Nanobody designs against the archaeal sulfurtransferase TusA

Target, TusA: MEKLDVRGKVCPLPLFYAKRKISEMEPGEELEVITDDQTAKETIPKWSKIHDQEVVSIEDEDDFIRIRIRKRK

Starting nanobody (VHH): QVQLVESGGGSVQAGGSLRLSCAASGVTGTIQVMGWFRQAPGKQREFVAAIMIEDGDTYYADSVKGRFTITRDNAKNTMYLQMDSLKPEDTAVYYCNALLEIRPGEYRLYWGQGTQVTVSS

Here is the predicted structure of the unmutated complex.
């Protein structure tokens, strides 16, 4: 499981860094993204689905959002 | 030195249009992302729009979707924000920013100084 903590960064930076990290991964690997940007809650899953990745989960915590994505290709 | 200069701000009546420009000069490395933020008096700075340079994908805040359009001219390192159907709530200082890859794997975020947009009812 790869991890990416982008708290403190605002749109579109969480998405930018998530895209880069996914591009470095192998198919089947999972990425956990930690963000406090509410815009990233929409943009990261949207980007992932459009680019044929799997959105495993989106979990709202009190102070941050946890998004898990599995690279498919 | 890398500089971002906004222009095109001004005063307009509600329902009107404005086009903002953000010109990047002194660029060393490659621009990866360009964006617009705004800050109204007494409020936190908020995201408006962004464009990812590699794939051309655009992103908008819900409050401006369908009214604002971000575009860019690669030849001039210039980004534009077309603002239509303006509302008094759009009154703010608008800032552009750009994320550059200044060396492989090394990123730096630059901000412009802002341009005032005033929408009167």
């Amino acid at each position: 499981m790869e991890k990416l903590d982008v708290r403190g960064k605002v749109c579109p930076l969480p998405l930018f860094y998530a895209k880069r990290k996914i591009s470095e991964m192998e198919p089947g690997e999972e990425l956990e993204v930690i963000t406090d940007d509410q815009t990233a809650k929409e943009t990261i899953p949207k980007w992932s689905k459009i680019h044929d990745q799997e959105v495993v989960s989106i979990e709202d915590e009190d102070d941050f959002i946890r998004i898990r994505i599995r690279k498919r290709k | 030195q890398v500089q971002l200069v906004e222009s095109g701000g001004g005063s307009v009546q509600a329902g009107g249009s404005l086009r903002l420009s953000c010109a990047a000069s002194g660029v060393t490395g490659t621009i990866q992302v360009m964006g617009w933020f705004r800050q109204a008096p007494g409020k936190q700075r908020e995201f408006v729009a962004a464009i990812m340079i590699e794939d051309g994908d655009t992103y908008y805040a819900d409050s401006v979707k369908g009214r604002f359009t971000i575009t860019r001219d690669n030849a001039k390192n210039t980004m534009y924000l077309q603002m239509d159907s303006l509302k008094p709530e759009d009154t703010a200082v608008y800032y552009c920013n750009a994320l550059l890859e200044i060396r492989p794997g090394e990123y730096r975020l630059y901000w412009g100084q802002g341009t005032q947009v005033t929408v009167s009812s």

The site is a mostly helical face of TusA. A hydrophobic patch made of the target's Pro12, Leu13, Leu15 and Phe16 is bordered by its basic Lys19 and Arg20 and by a second helix bearing Thr43, Trp47 and His51. Numbering runs sequentially along each chain, without an antibody scheme. Every structure and binding outcome here is computed, not measured. Each design is made from the best one so far, called the reference, and compared with it.

The first design carries p.Asp57Lys in CDR2, where the aspartate only grazes the target's Trp47 and His51. The replacement is predicted to be harmful and is dropped. No reliable pose emerges, but a positive charge may be unwelcome so near the target's Lys19.

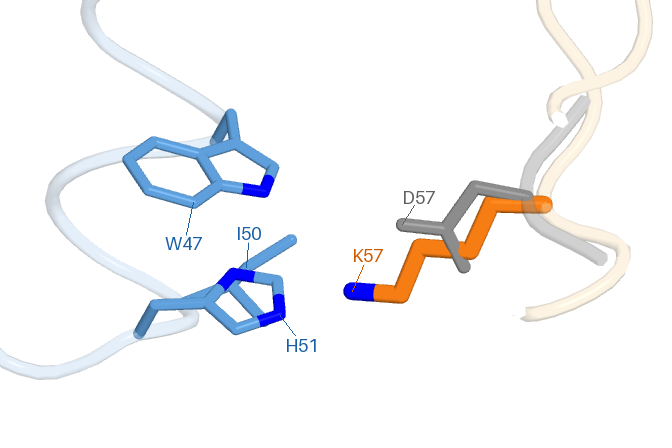
The p.Asp57Lys variant is laid onto the earlier pose beside target Trp47, Ile50 and His51, with the old side chain gray, the new one orange and target residues blue. The close-ups each come from a single predicted structure, whose polar contacts are dashed; the discussion ignores those that don't recur across predictions.

Nearby in CDR2, p.Asp55Asn alters a residue that forms a salt bridge with the target's Lys19. This is predicted to be harmful, so Asp55 stays. The complex is no longer modelled with confidence. Asparagine keeps the shape of aspartate without its charge, which suggests that the charge matters.

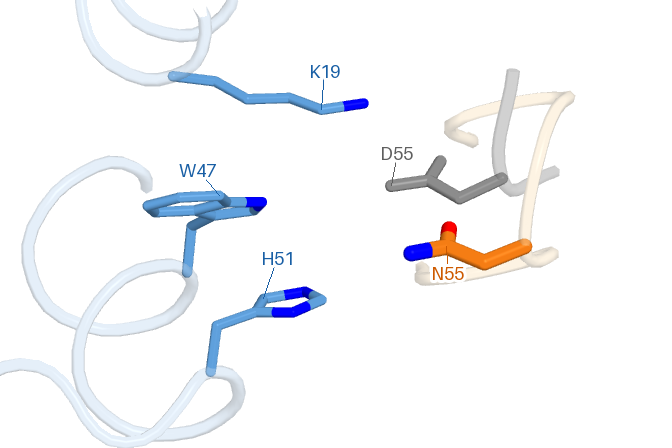
Binder p.Asp55Asn is shown with target Lys19, Trp47 and His51.

In CDR3, p.Tyr107Glu replaces a tyrosine that lies against the target's Phe16, Tyr17 and Arg20 and hydrogen-bonds to that arginine. The exchange is predicted to be harmless but brings no gain, and the reference is unchanged. Glutamate forms a salt bridge with Arg20, perhaps making up for the lost ring packing.

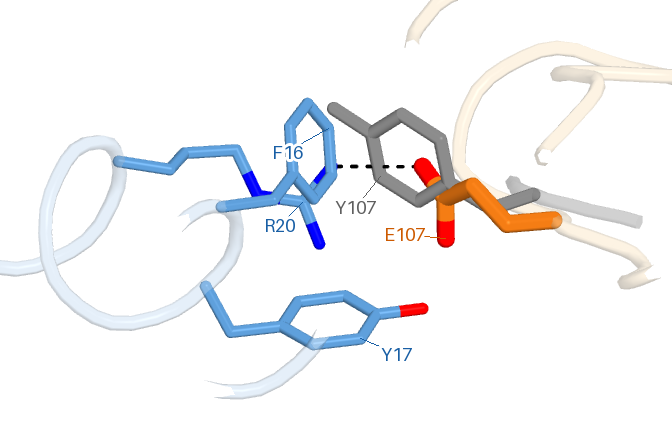
Binder p.Tyr107Glu is shown with target Phe16, Tyr17 and Arg20.

The next design combines p.Leu99Ala and p.Gly105Glu, both in CDR3. Leu99 rests on the target's Leu13 and Phe16, while Gly105 makes no lasting contact. The pair is predicted to be helpful and becomes the reference. Ala99 keeps only the Leu13 contact, and Glu105 forms a salt bridge with the target's Arg20. The binder's Phe37, Phe47 and Met52 also gain contacts with target Pro12, Thr43 and Lys19, respectively. The new charge pair and a closer seating are both plausible causes, and neither replacement can be credited alone.

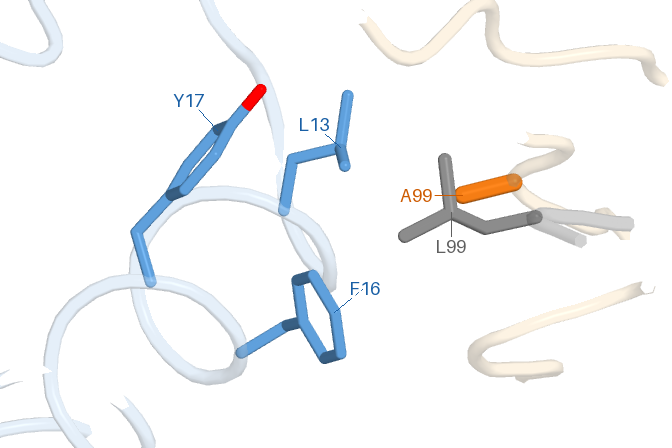
Binder p.Leu99Ala is shown with target Leu13, Phe16 and Tyr17.

In CDR1, p.Gln32Trp changes a glutamine that leans on the target's Phe16. It is predicted to be very harmful and is discarded. With no dependable pose the cause is uncertain, though the large indole may not fit.

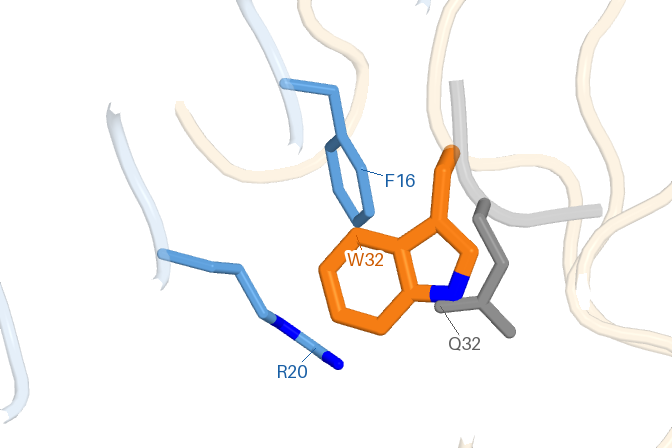
Binder p.Gln32Trp is shown with target Phe16 and Arg20.

The replacement p.Asp57Glu lengthens a side chain that, in the current reference, forms a salt bridge with the target's Lys19 and a hydrogen bond with its Trp47. The predicted effect is harmful, and Asp57 remains. Glu57 trades both partners for a hydrogen bond to the target's His51. The binder's Tyr59 gains a hydrogen bond to Trp47 but leaves target Thr43 and Lys46, and its Met52 leaves Lys19. In these surroundings, the extra methylene seems to misplace the carboxylate.

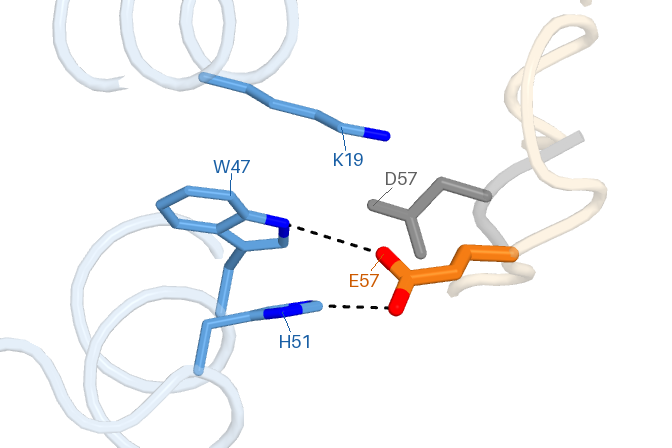
Binder p.Asp57Glu is shown with target Lys19, Trp47 and His51.

Further along CDR2, p.Tyr59Met replaces a ring that spans the target's Thr43, Lys46, Trp47 and Ile50. The change is predicted to be severely harmful and is not kept. No trustworthy pose results. A thin, flexible methionine probably cannot cover this helix as the ring does.

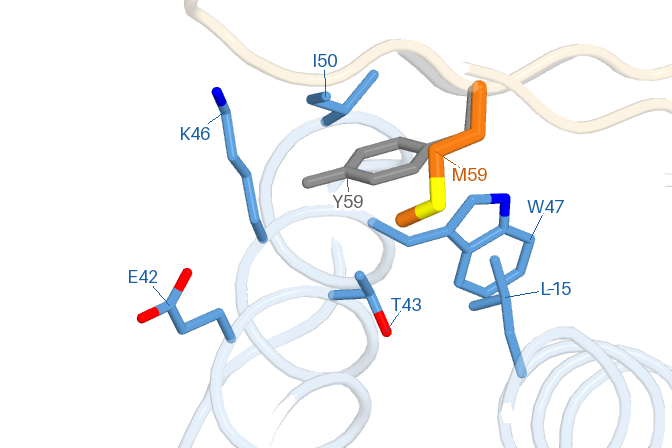
The p.Tyr59Met variant is laid onto the earlier pose beside target Leu15, Glu42, Thr43, Lys46, Trp47 and Ile50.

With p.Asp55Thr, the binder's salt-bridge partner for target Lys19 becomes a small hydroxyl-bearing residue. This is predicted to be very harmful, and the reference stands. Again the binder cannot be placed confidently. Both neutral polar substitutes fare badly, pointing to a need for negative charge at position 55.

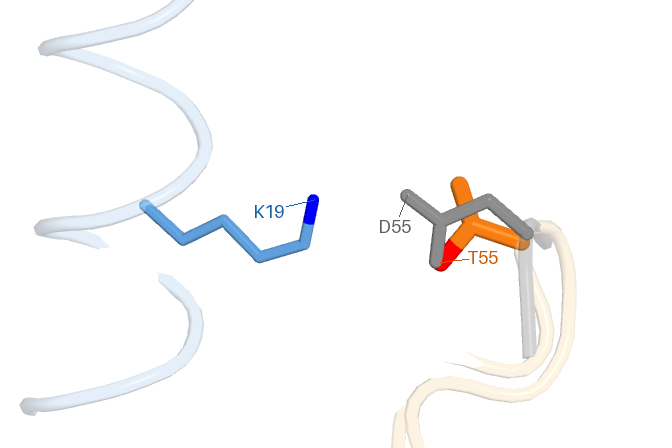
The p.Asp55Thr variant is laid onto the earlier pose beside target Lys19.

Another design, p.Asp57Ile, puts a branched hydrocarbon in place of the aspartate that bonds to the target's Lys19 and Trp47. It is predicted to be strongly harmful and is set aside. Ile57 touches the target's Ile50, and the interface rearranges. The binder's Glu54, Thr58 backbone and Lys65 find polar partners in target Lys19, Lys46 and Glu42, but its Val33 and Met52 leave Phe16 and its Phe37 leaves Pro12. The new bonds apparently cannot repay the loss of Asp57's bonds and the hydrophobic packing.

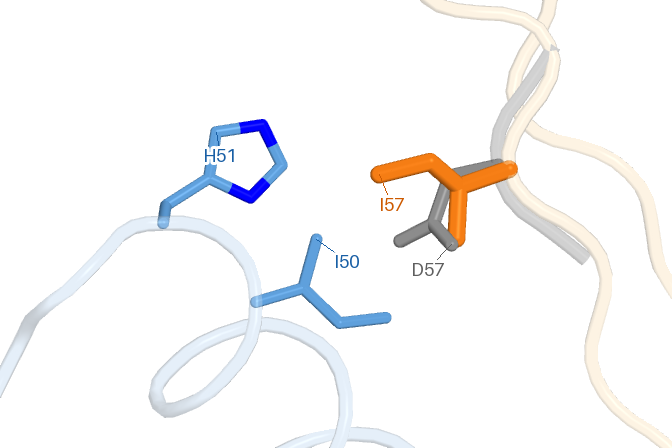
For p.Asp57Ile, the old binder is laid onto the new pose beside target Ile50 and His51.

The CDR2 replacement p.Met52Phe concerns a side chain nestled against the target's Leu15, Phe16 and Lys19. It is predicted to be helpful and enters the reference. Phenylalanine touches the same residues, so the contacts alone do not explain the gain. A rigid, flat ring may fill the space better.

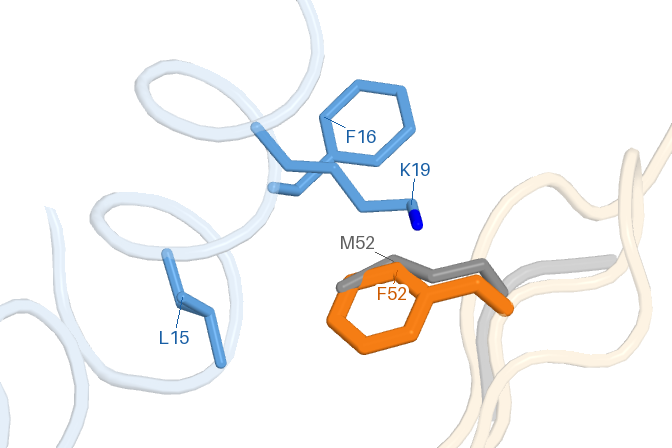
Binder p.Met52Phe is shown with target Leu15, Phe16 and Lys19.

Also in CDR2, p.Ala50Ile enlarges a residue that just brushes the target's Pro12. This design is predicted to be helpful and is carried forward. The binder's Ile50 sits against target Cys11 and Pro12, although its Phe37 loses touch with Pro12. The larger side chain likely fills a gap over this loop.

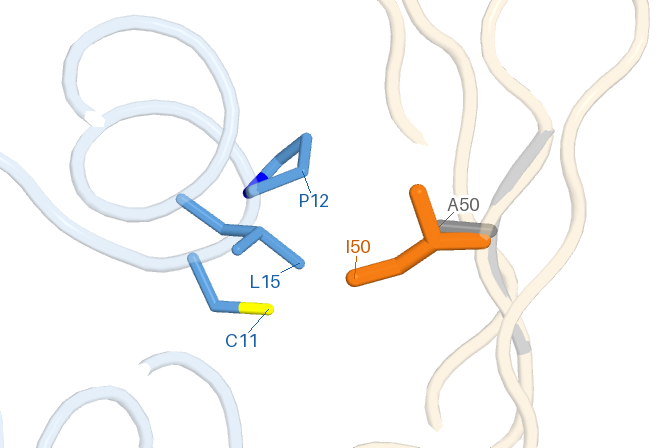
Binder p.Ala50Ile is shown with target Cys11, Pro12 and Leu15.

In CDR3, p.Leu109Val shortens a leucine that contacts the target's Leu13. The result is predicted to be harmful, so Leu109 is retained. Valine touches both Val10 and Leu13 of the target, and the binder's Tyr107 also reaches Leu13, but the binder's Ile50 comes off target Cys11. That loss may matter, though the contacts give no clear explanation.

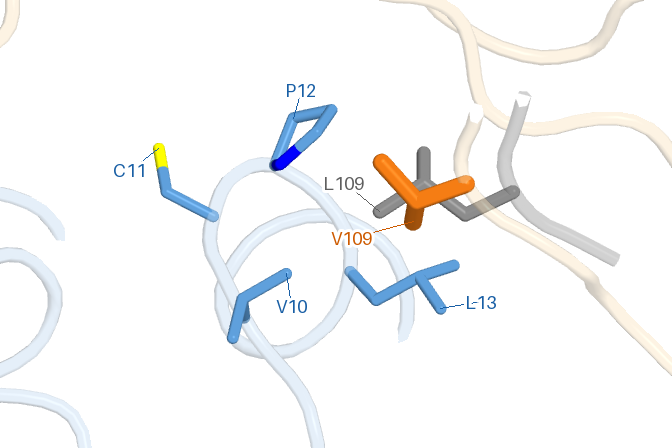
Binder p.Leu109Val is shown with target Val10, Cys11, Pro12 and Leu13.

The following design pairs p.Ile50Ala with p.Glu105Gly. Before the change, the binder's Ile50 covers target Cys11 and Pro12, and its Glu105 pairs with target Arg20. Together the replacements are predicted to be very harmful, and neither is kept. Ala50 has no stable contact and Gly105 only skims the target's Tyr17, while the binder's Phe37 returns to Pro12. Losing both the packing and the salt bridge probably accounts for the drop, but their shares cannot be separated.

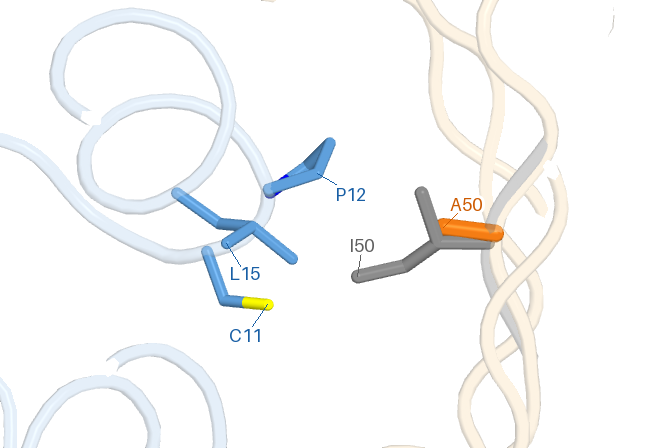
Binder p.Ile50Ala is shown with target Cys11, Pro12 and Leu15.

Next, p.Asp57Glu is made in the reference that now holds Ile50 and Phe52. Here Asp57 forms a salt bridge with the target's Lys19 and hydrogen bonds with its Trp47 and His51. This time the replacement is predicted to be helpful, and it is adopted. Glu57 keeps all these bonds and also lies against Trp47, while the binder's Tyr59 gives up target Lys46. The changes at 50 and 52 presumably seat CDR2 so that the longer side chain fits, showing how a replacement can depend on its neighbours.

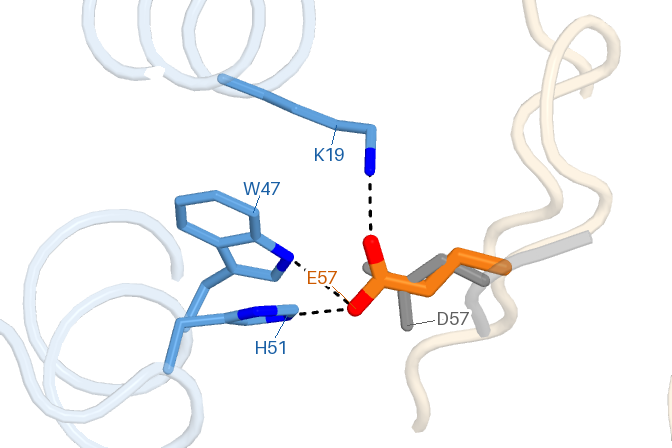
Binder p.Asp57Glu, in the design containing Ile50 and Phe52, is shown with target Lys19, Trp47 and His51.

Another design joins p.Val33Gly in CDR1 with p.Glu57Pro. Val33 rests on the target's Pro12 and Phe16, and Glu57 engages its Lys19, Trp47 and His51. The combination is predicted to be highly harmful and is dropped. Gly33 hardly reaches Phe16, and Pro57 only grazes target Ile50 and His51. Among other shifts, the binder's Phe52 leaves Lys19, its Ala99 moves from Leu13 to Phe16, and its Glu105 nears the like-charged target Glu24. Lost packing, lost polar bonds or altered loop shapes could each contribute.

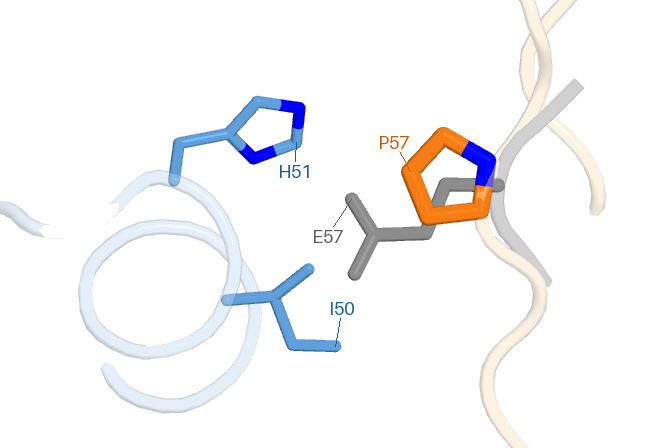
For p.Glu57Pro, the old binder is laid onto the new pose beside target Ile50 and His51.

In CDR3, p.Tyr107Leu replaces the tyrosine that contacts the target's Phe16 and Tyr17 and hydrogen-bonds to its Arg20. This is predicted to be harmless, with no advantage, so tyrosine stays. Leucine loses the hydrogen bond but touches target Leu13 as well as Phe16 and Tyr17. As with glutamate, one kind of contact seems able to stand in for another here.

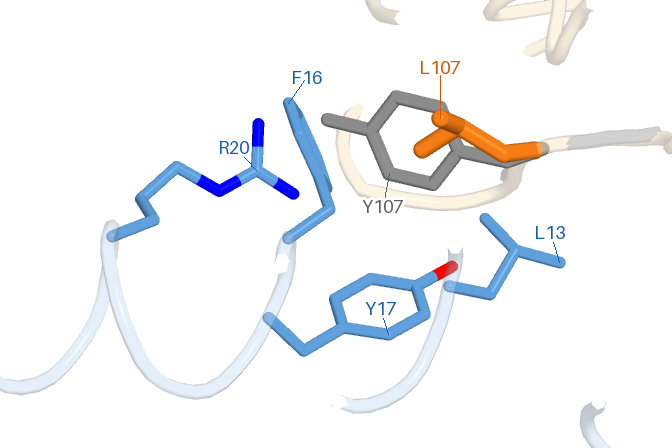
Binder p.Tyr107Leu is shown with target Leu13, Phe16, Tyr17 and Arg20.

The best design overall carries p.Ala50Ile, p.Met52Phe, p.Asp57Glu, p.Leu99Ala and p.Gly105Glu. It is predicted to be far better than the starting nanobody, and its interface is modelled with confidence.

Final nanobody: QVQLVESGGGSVQAGGSLRLSCAASGVTGTIQVMGWFRQAPGKQREFVAIIFIEDGETYYADSVKGRFTITRDNAKNTMYLQMDSLKPEDTAVYYCNAALEIRPEEYRLYWGQGTQVTVSS

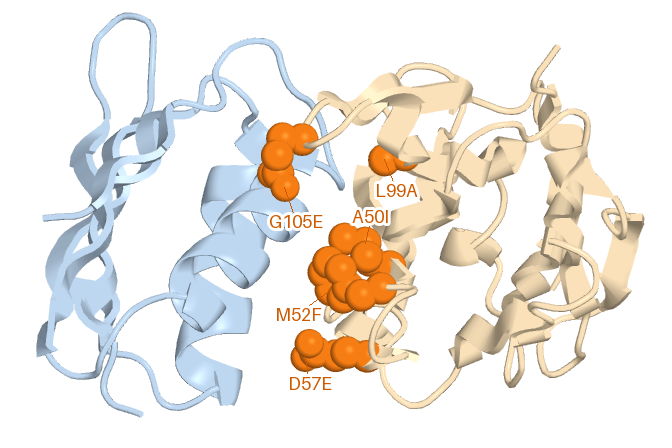
The whole final complex is shown with the target pale blue, the binder pale orange and side chains that differ from the start as orange spheres.

Against TusA, the predictions favor close hydrophobic packing edged with acidic residues. Binder Ile50 and Phe52, alongside Val33 and the framework's Phe37 and Phe47, cover the target from Cys11 to Phe16, and the ring of binder Tyr59 covers target Thr43, Trp47 and Ile50. Target Lys19 is best met by carboxylates at binder positions 55 and 57, with glutamate preferred at 57 once Ile50 and Phe52 are present. Binder Glu105 pairs with target Arg20, though its benefit is seen only together with Ala99. Position 107 tolerates tyrosine, glutamate or leucine. The predictions argue against neutralizing 55, placing a basic or hydrophobic residue at 57, exchanging the ring at 59 for methionine, putting tryptophan at 32 or shortening Leu109 to valine.